User: The target is a putative glucan endo-1,3-beta-D-glucosidase from Davidia involucrata: MTKPALSLAILTLFLLLSFNPGGTMRLANGQKYWCVAKPSSSNGELTENIKYACDQVGWKNCAVIAEGGLCYHPNTLINHASVAMNIYYQYFHRNPWNCDFRNSGLTVMTNPSYGGCKYEYAE
My starting design is a 93-residue minibinder: NQYQQQLQQLANEEDLEEMQEIQQDHQQAKQQKEIAKNKLQKAKKSGKASEKELEELKQEYEFFKHQYKRKLDQMFDRLEKLEKRLEKRKKQQ

Here is the predicted structure of the unmutated complex.
């Protein structure tokens, strides 16, 4: 795929930052969490999760999953529910119970954004 | 080597922080993939998980495996852009 290869120098510098104890001590601070739907969620669960999340945060805050929104595609329940569930999770300050959604929520440690769809992270 | 030393001199504090963020994203994605893999393996070994529970854990592992692959691609892209930015600064000296 990519014809440009990373130089050995940038890779070496990148690896040296990995072994610097002072540089790596920041990993435990500021761990970020997002909430998405479990991939095993049923269509009924996903539909209920969208309605509940968007009712709680206000449907204007869910406009991104409506047709024309940046998170509408792919047009699937699991995509729309994951975005809505994360909006709810962030809106209510990332409390652990706010990603439960009756055991259909999955807390992730990496940004699940994809393409033009940016998952919010509330500060 | 001389080229590496030149890149180090050109990297500012923001560049180094970006490298740390790239590294953190990669390591966290790898960690979540391994946690999901271990959960699946423990459930298989226990003999007590239903077929439905095993399928759910397989889907979670596949989800995190896909996320890791995506973050790995992002890491290479972000490092390439950073290197080009540093080379541009070198040319402007």
């Amino acid at each position: 795929m990519t014809k440009p290869a990373l130089s050995l120098a940038i890779l070496t510098l990148f690896l040296l930052l990995s072994f610097n104890p002072g540089g790596t001590m920041r990993l435990a601070n500021g761990q970020k969490y997002w909430c998405v739907a479990k991939p095993s969620s049923s269509n009924g669960e996903l539909t209920e999760n969208i309605k509940y999340a968007c009712d709680q945060v206000g449907w204007k805050n869910c406009a991104v999953i409506a047709e024309g929104g940046l998170c509408y595609h792919p047009n699937t329940l699991i995509n729309h529910a994951s975005v809505a569930m994360n909006i709810y999770y962030q809106y209510f300050h990332r409390n652990p119970w706010n990603c439960d959604f009756r055991n259909s929520g999955l807390t992730v440690m990496t940004n699940p954004s994809y393409g033009g769809c940016k998952y919010e992270y509330a500060e | 080597n001389q080229y590496q030393q030149q890149l180090q001199q050109l990297a500012n504090e923001e560049d180094l922080e970006e490298m740390q963020e790239i590294q953190q994203d990669h390591q966290q994605a790898k960690q979540q993939k391994e946690i999901a893999k271990n959960k699946l393996q423990k459930a298989k070994k226990s003999g007590k998980a239903s077929e439905k529970e095993l399928e759910e854990l397989k889907q979670e592992y596949e989800f995190f495996k896909h996320q890791y692959k995506r973050k790995l691609d992002q890491m290479f892209d972000r490092l390439e852009k950073l290197e080009k930015r540093l080379e541009k600064r070198k040319k402007q000296q």
How does it sit?

Model: Its three helices meet two target regions. Binder M19, I22, M75, F76 and L79 cover the greasy stretch around target L6, I10, L13 and F14, while binder Q32, F63 and F64 lie against the patch around target L106 and V108. All structures and binding outcomes here come from computed models, not measurements.

User: Call the best design so far the template. Binder Q23 touches target F14 and hydrogen-bonds to S18, Q67 grazes target T110 and P112, and K71 bonds to the target's N111 backbone. Good or bad for predicted binding: Q23->R, Q67->I and K71->N?

Model: Good, and this becomes the template. The pose shifts. R23 keeps target F14 and bonds to the L17 backbone, I67 packs against target T110 and P112, and N71 bonds to T110. A closer fit along that loop may help, but no mutation can be credited alone.

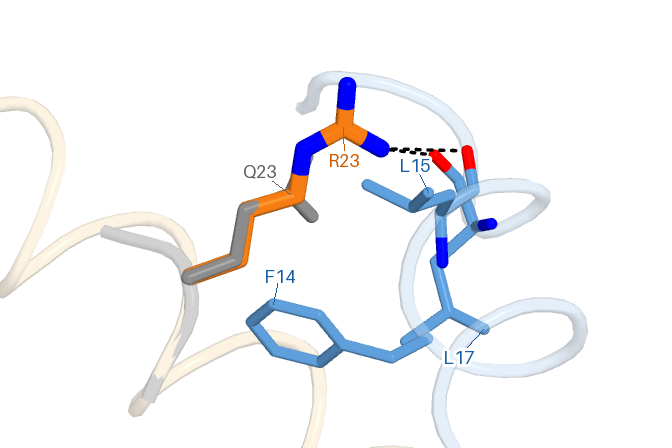
Q23->R near target F14, L15 and L17, with the old binder overlaid on the new pose; the old side chain is gray, the new orange and target residues blue. These views use one predicted model apiece and draw its polar contacts as dashes; the discussion ignores those that don't recur across predictions.

User: Binder Q4 touches target A9 and T12, and R23 contacts target F14 and L17. Is the Q4->S, R23->W variant predicted to bind more strongly?

Model: No, it appears comparable, so the template stays. The shorter S4 keeps only target A9. W23 lies against target F14 and S18, perhaps making up in packing for the lost backbone bond.

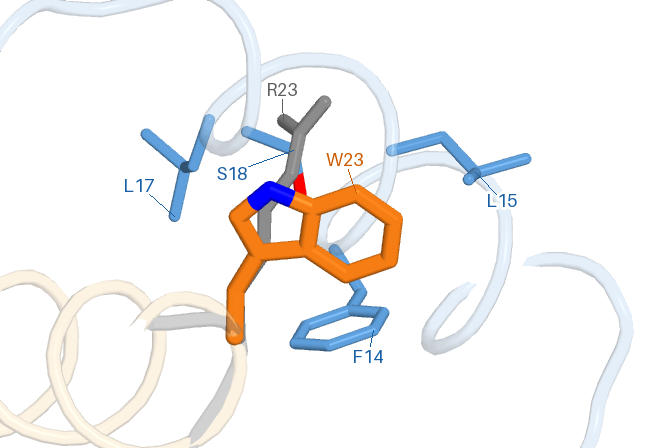
R23->W beside target F14, L15, L17 and S18.

User: Binder L7 rests on target A9, and I67 on target T110 and P112. Would ordering L7->Q with I67->E give me a better predicted binder?

Model: No, an equivalent one. Q7 has no stable contact, and E67 only brushes target T110. The pose shifts, with binder Y3 and Q4 losing contacts while Q28 and Q32 gain some, which may compensate. Isoleucine at 67 seems dispensable.

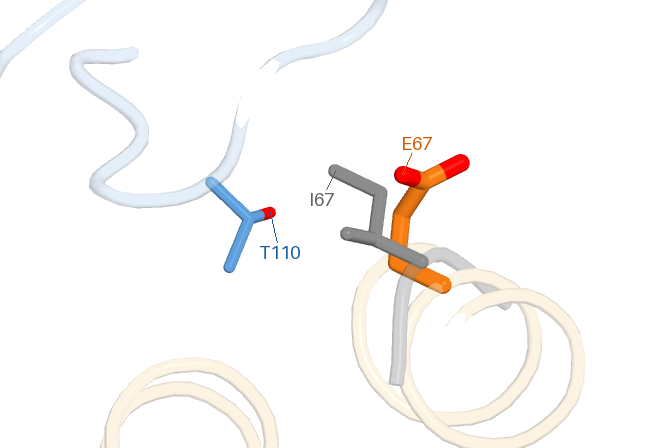
I67->E near target T110, with the old binder overlaid on the new pose.

User: Binder E18 has no lasting target contact, and E56 touches target T76. If we swap in E18->K and E56->I, does the modelled hold change?

Model: Not really. K18 remains free, and I56 touches the same threonine, suggesting that this contact needs no charge. A salt bridge appears between binder D77 and target K3, with no net benefit.

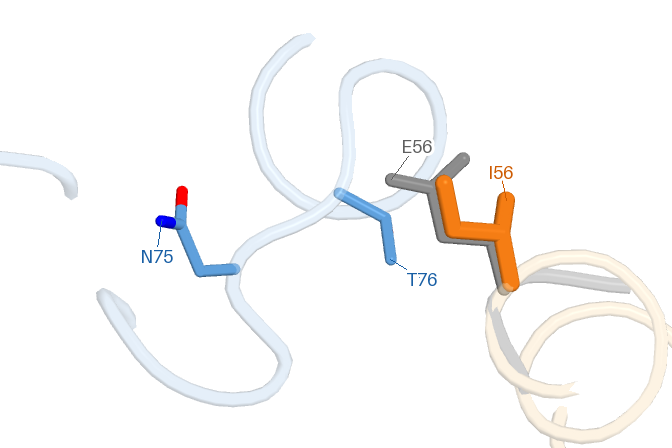
E56->I beside target N75 and T76.

User: Binder Q4 still meets target A9 and T12, and R23 target F14 and L17. Tell me plainly whether Q4->L with R23->F helps or harms predicted binding.

Model: Neither, really. L4 adds target L13, and F23 packs against target F14 and S18. Both positions seem tolerant, and extra hydrophobic surface earns nothing evident.

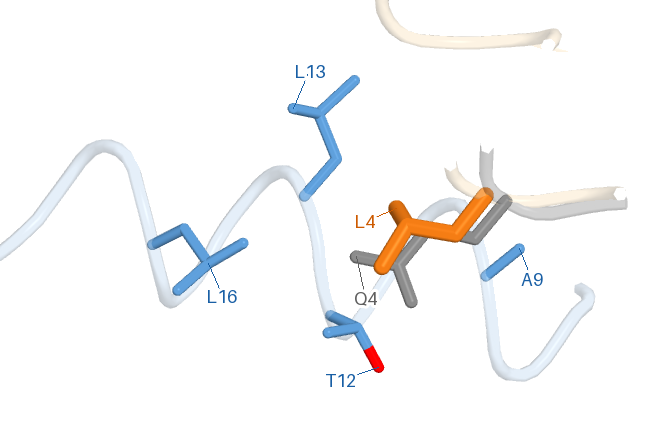
Q4->L beside target A9, T12, L13 and L16.

User: Binder H66 bonds to the target's S113 backbone, R70 to its N111 and S113 backbones, and R78 grazes target Q31 and M109. Evaluate H66->K, R70->A and R78->Y against the template.

Model: The variant probably underperforms, so it is dropped. K66 keeps its bond, but A70 merely touches target T110, and Y78 has no stable contact. Binder M19 also loses target I10 and L13. Removing either arginine could be responsible, since alanine cannot reach those backbone groups and tyrosine is less flexible and uncharged.

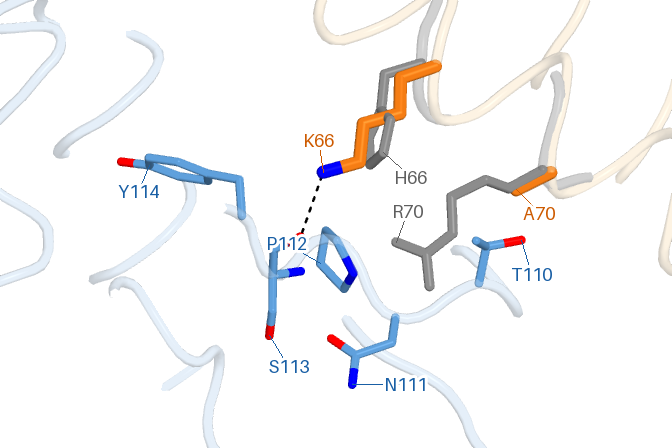
R70->A and H66->K along target T110, N111, P112, S113 and Y114.

User: Binder Q8 touches target L13, and F76 target L6. Good or bad for predicted binding: Q8->L with F76->R?

Model: Neither good nor bad. L8 only skims target T12, R76 has no settled partner, and binder M19 loses target F14. These contacts may be expendable, though the model doesn't show what offsets them.

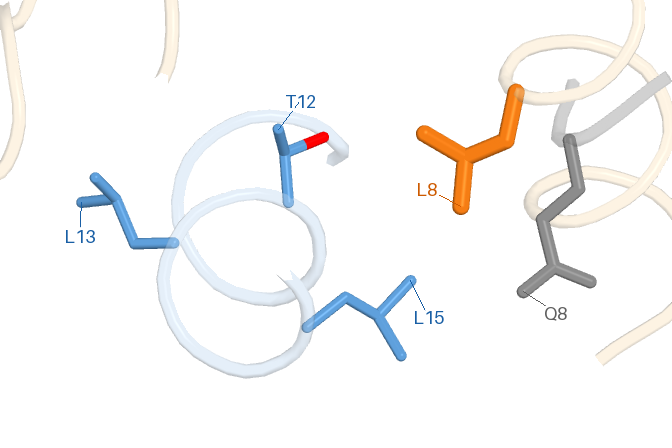
Q8->L beside target T12, L13 and L15.

User: Binder H66 bonds to the target's S113 backbone, while K84 has no regular partner. Is H66->S with K84->I predicted to bind more strongly?

Model: No, it appears comparable. Neither new residue keeps a contact, so the bond from position 66 looks optional. That points further toward the arginines in the earlier three-mutation loss.

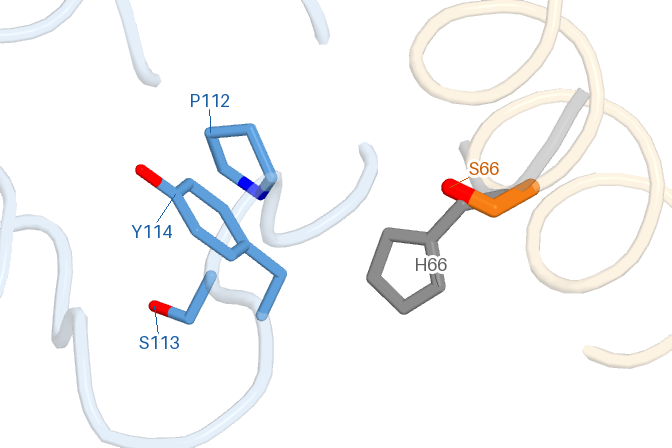
H66->S beside target P112, S113 and Y114.

User: Binder F63 nestles among target V36, P112 and Y119, and E83 bonds to target S7 and touches I10. Would ordering F63->Y with E83->L give me a better predicted binder?

Model: No, a far worse one. The model finds no reliable placement, so there are no new contacts to read. Tyrosine may force a hydroxyl into a snug nonpolar site, and leucine cannot make glutamate's hydrogen bonds. Either could matter.

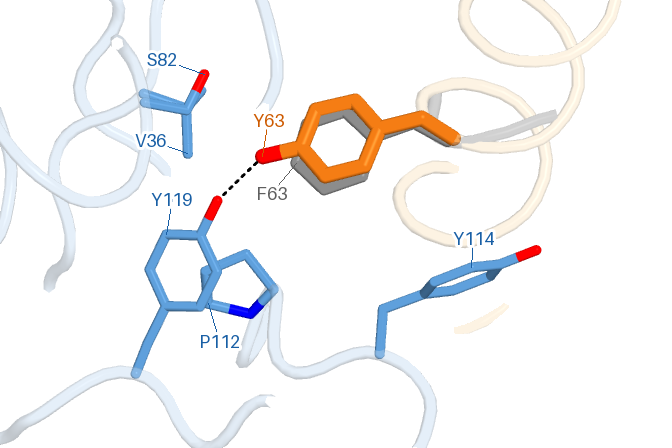
F63->Y with target V36, S82, P112, Y114 and Y119.

User: Binder F63 occupies that same site, and Q74 bonds to target T110 and the M109 backbone. If we swap in F63->L and Q74->Y, does the modelled hold change?

Model: Yes, it weakens, and the template stays. L63 only grazes its neighbors, including target P112 and Y119. Y74 bonds to target Q31 and rests on T110, while binder N71 loses its T110 bond. Leucine may underfill the phenylalanine site, though tyrosine could also disturb the loop contacts.

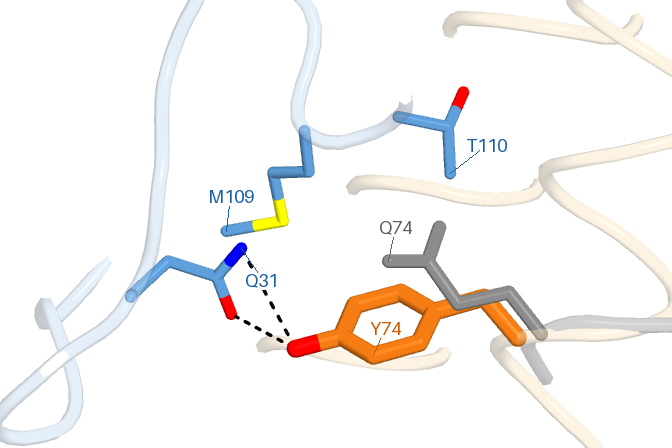
Q74->Y beside target Q31, M109 and T110.

User: Binder A36 lightly touches target P39, as R78 does target Q31 and M109. Tell me plainly whether A36->L with R78->A helps or harms predicted binding.

Model: It harms it greatly, leaving no dependable pose. Such light contacts don't explain the loss. Leucine might crowd target P39, or R78 might matter more than it looks, since both variants replacing it fare worse.

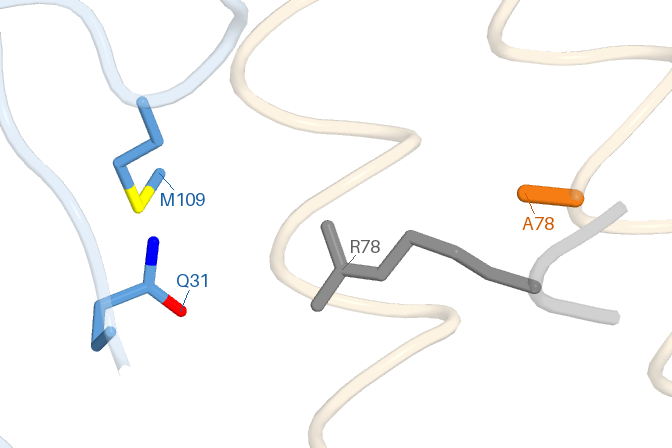
R78->A with target Q31 and M109.

User: Binder Q32 lies against target P39 and L106, and Q59 against target P74. Evaluate Q32->E with Q59->F against the template.

Model: It probably outperforms the template and replaces it. E32 keeps both contacts and adds target K38, whose positive charge may suit glutamate. F59 spans target P74 and Y114, and aromatic rings pack well against proline and tyrosine. Binder E21 also gains a salt bridge to target R26. Either mutation could drive the gain.

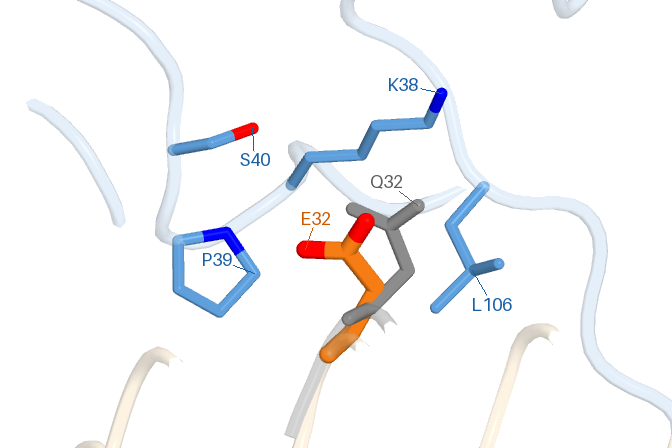
Q32->E beside target K38, P39, S40 and L106.

User: Binder L7 now touches target I10, L82 grazes it, and E21 pairs with target R26 and bonds to Y33. Good or bad for predicted binding: L7->F, E21->R and L82->I?

Model: Neither good nor bad. F7 spreads over target A9, I10 and L13, and I82 still grazes I10. R21 gives up both partners for a bond to target T24. The added packing may offset this, or the salt bridge may contribute little.

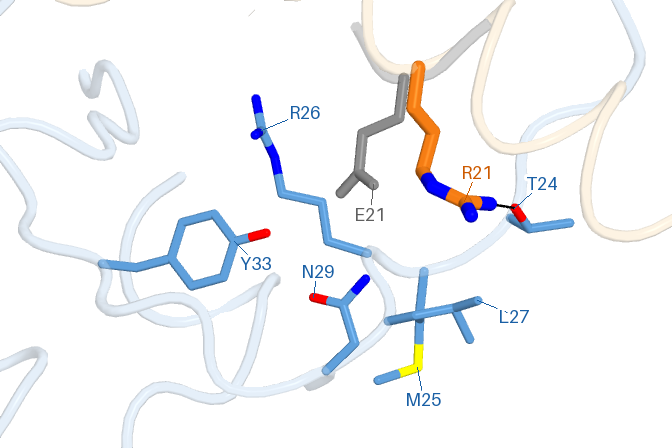
E21->R near target T24, M25, R26, L27, N29 and Y33.

User: Binder D25 forms a salt bridge with target R26 and touches M109, while R70 now just rests on target T110. Is D25->L with R70->K predicted to bind more strongly?

Model: Yes, it appears to, and it becomes the template. L25 packs against target Y33, T107 and M109, while K70 keeps T110. This largely nonpolar patch plausibly suits leucine better than a charge, even at the cost of a salt bridge, but the mutations aren't tested separately.

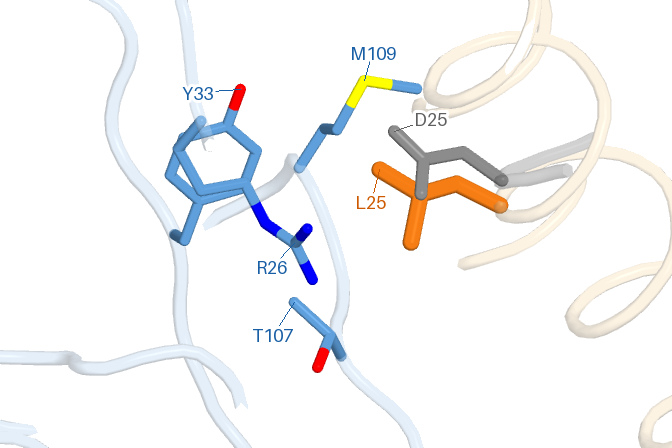
D25->L beside target R26, Y33, T107 and M109.

User: Binder Q4 touches target A9 and T12, Q74 rests on target M109, and E80 brushes target L6. Would ordering Q4->I, Q74->T and E80->W give me a better predicted binder?

Model: No, an equivalent one. I4 and T74 keep the same partners, so glutamine seems unnecessary at either position. W80 covers target P4 and L6, perhaps too peripherally to count.

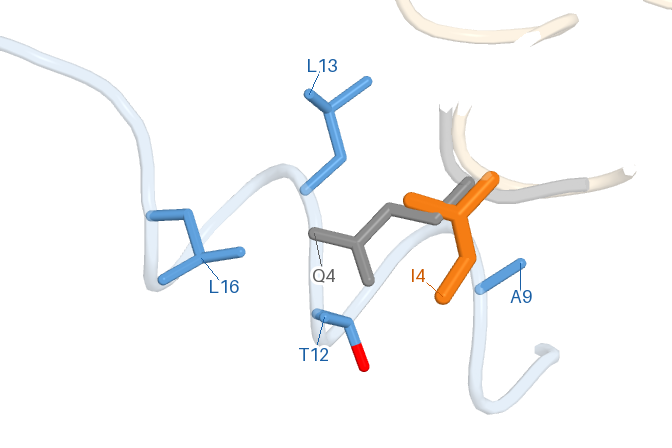
Q4->I beside target A9, T12, L13 and L16.

User: Binder I35 packs against target P39 and S40, and D73 has no consistent contact. If we swap in I35->K and D73->T, does the modelled hold change?

Model: Not really. K35 touches those residues only lightly, T73 brushes target K3, and binder E32 loses its bonds to target S40. This edge of the interface seems forgiving, and the template stays.

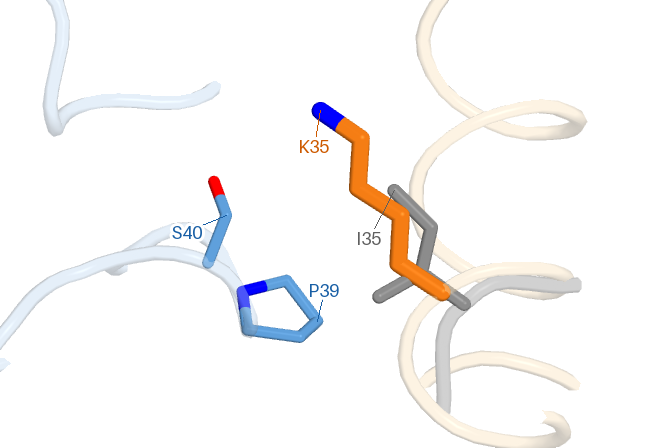
I35->K beside target P39 and S40.

User: Which design comes out best, and what does this target want?

Model: The best carries Q23->R, D25->L, Q32->E, Q59->F, Q67->I, R70->K and K71->N. It has a confidently modelled interface and is predicted to bind far better than the start: NQYQQQLQQLANEEDLEEMQEIRQLHQQAKQEKEIAKNKLQKAKKSGKASEKELEELKFEYEFFKHIYKKNLDQMFDRLEKLEKRLEKRKKQQ

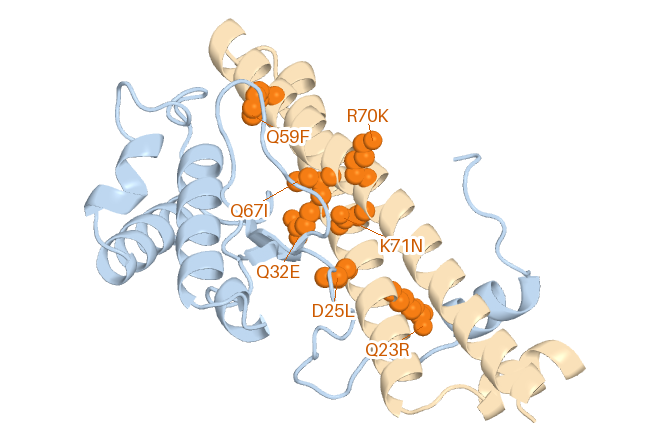
The final complex, with the target pale blue, the binder pale orange and side chains differing from the start as orange spheres.

The predictions favor nonpolar side chains on the target's folded patch: binder F63 on target V36 and P112, F64 beside it, F59 on target P74 and Y114, and L25 on target Y33 and M109. Binder M19, I22, M75 and L79 cover target F14, though no step mutates them. Among polar residues, the favored design has E32 near target K38, N71 bonding to the target's M109 and T110 backbone, R78 near target Y33, and E83 at target S7.

They argue against replacing binder F63, R78 or E83, enlarging A36, or cutting position 70 to alanine, although each warning comes from combined mutations. Extra hydrophobic bulk at binder positions 4, 7, 8, 23, 56 and 80 brings no predicted gain in the combinations tried.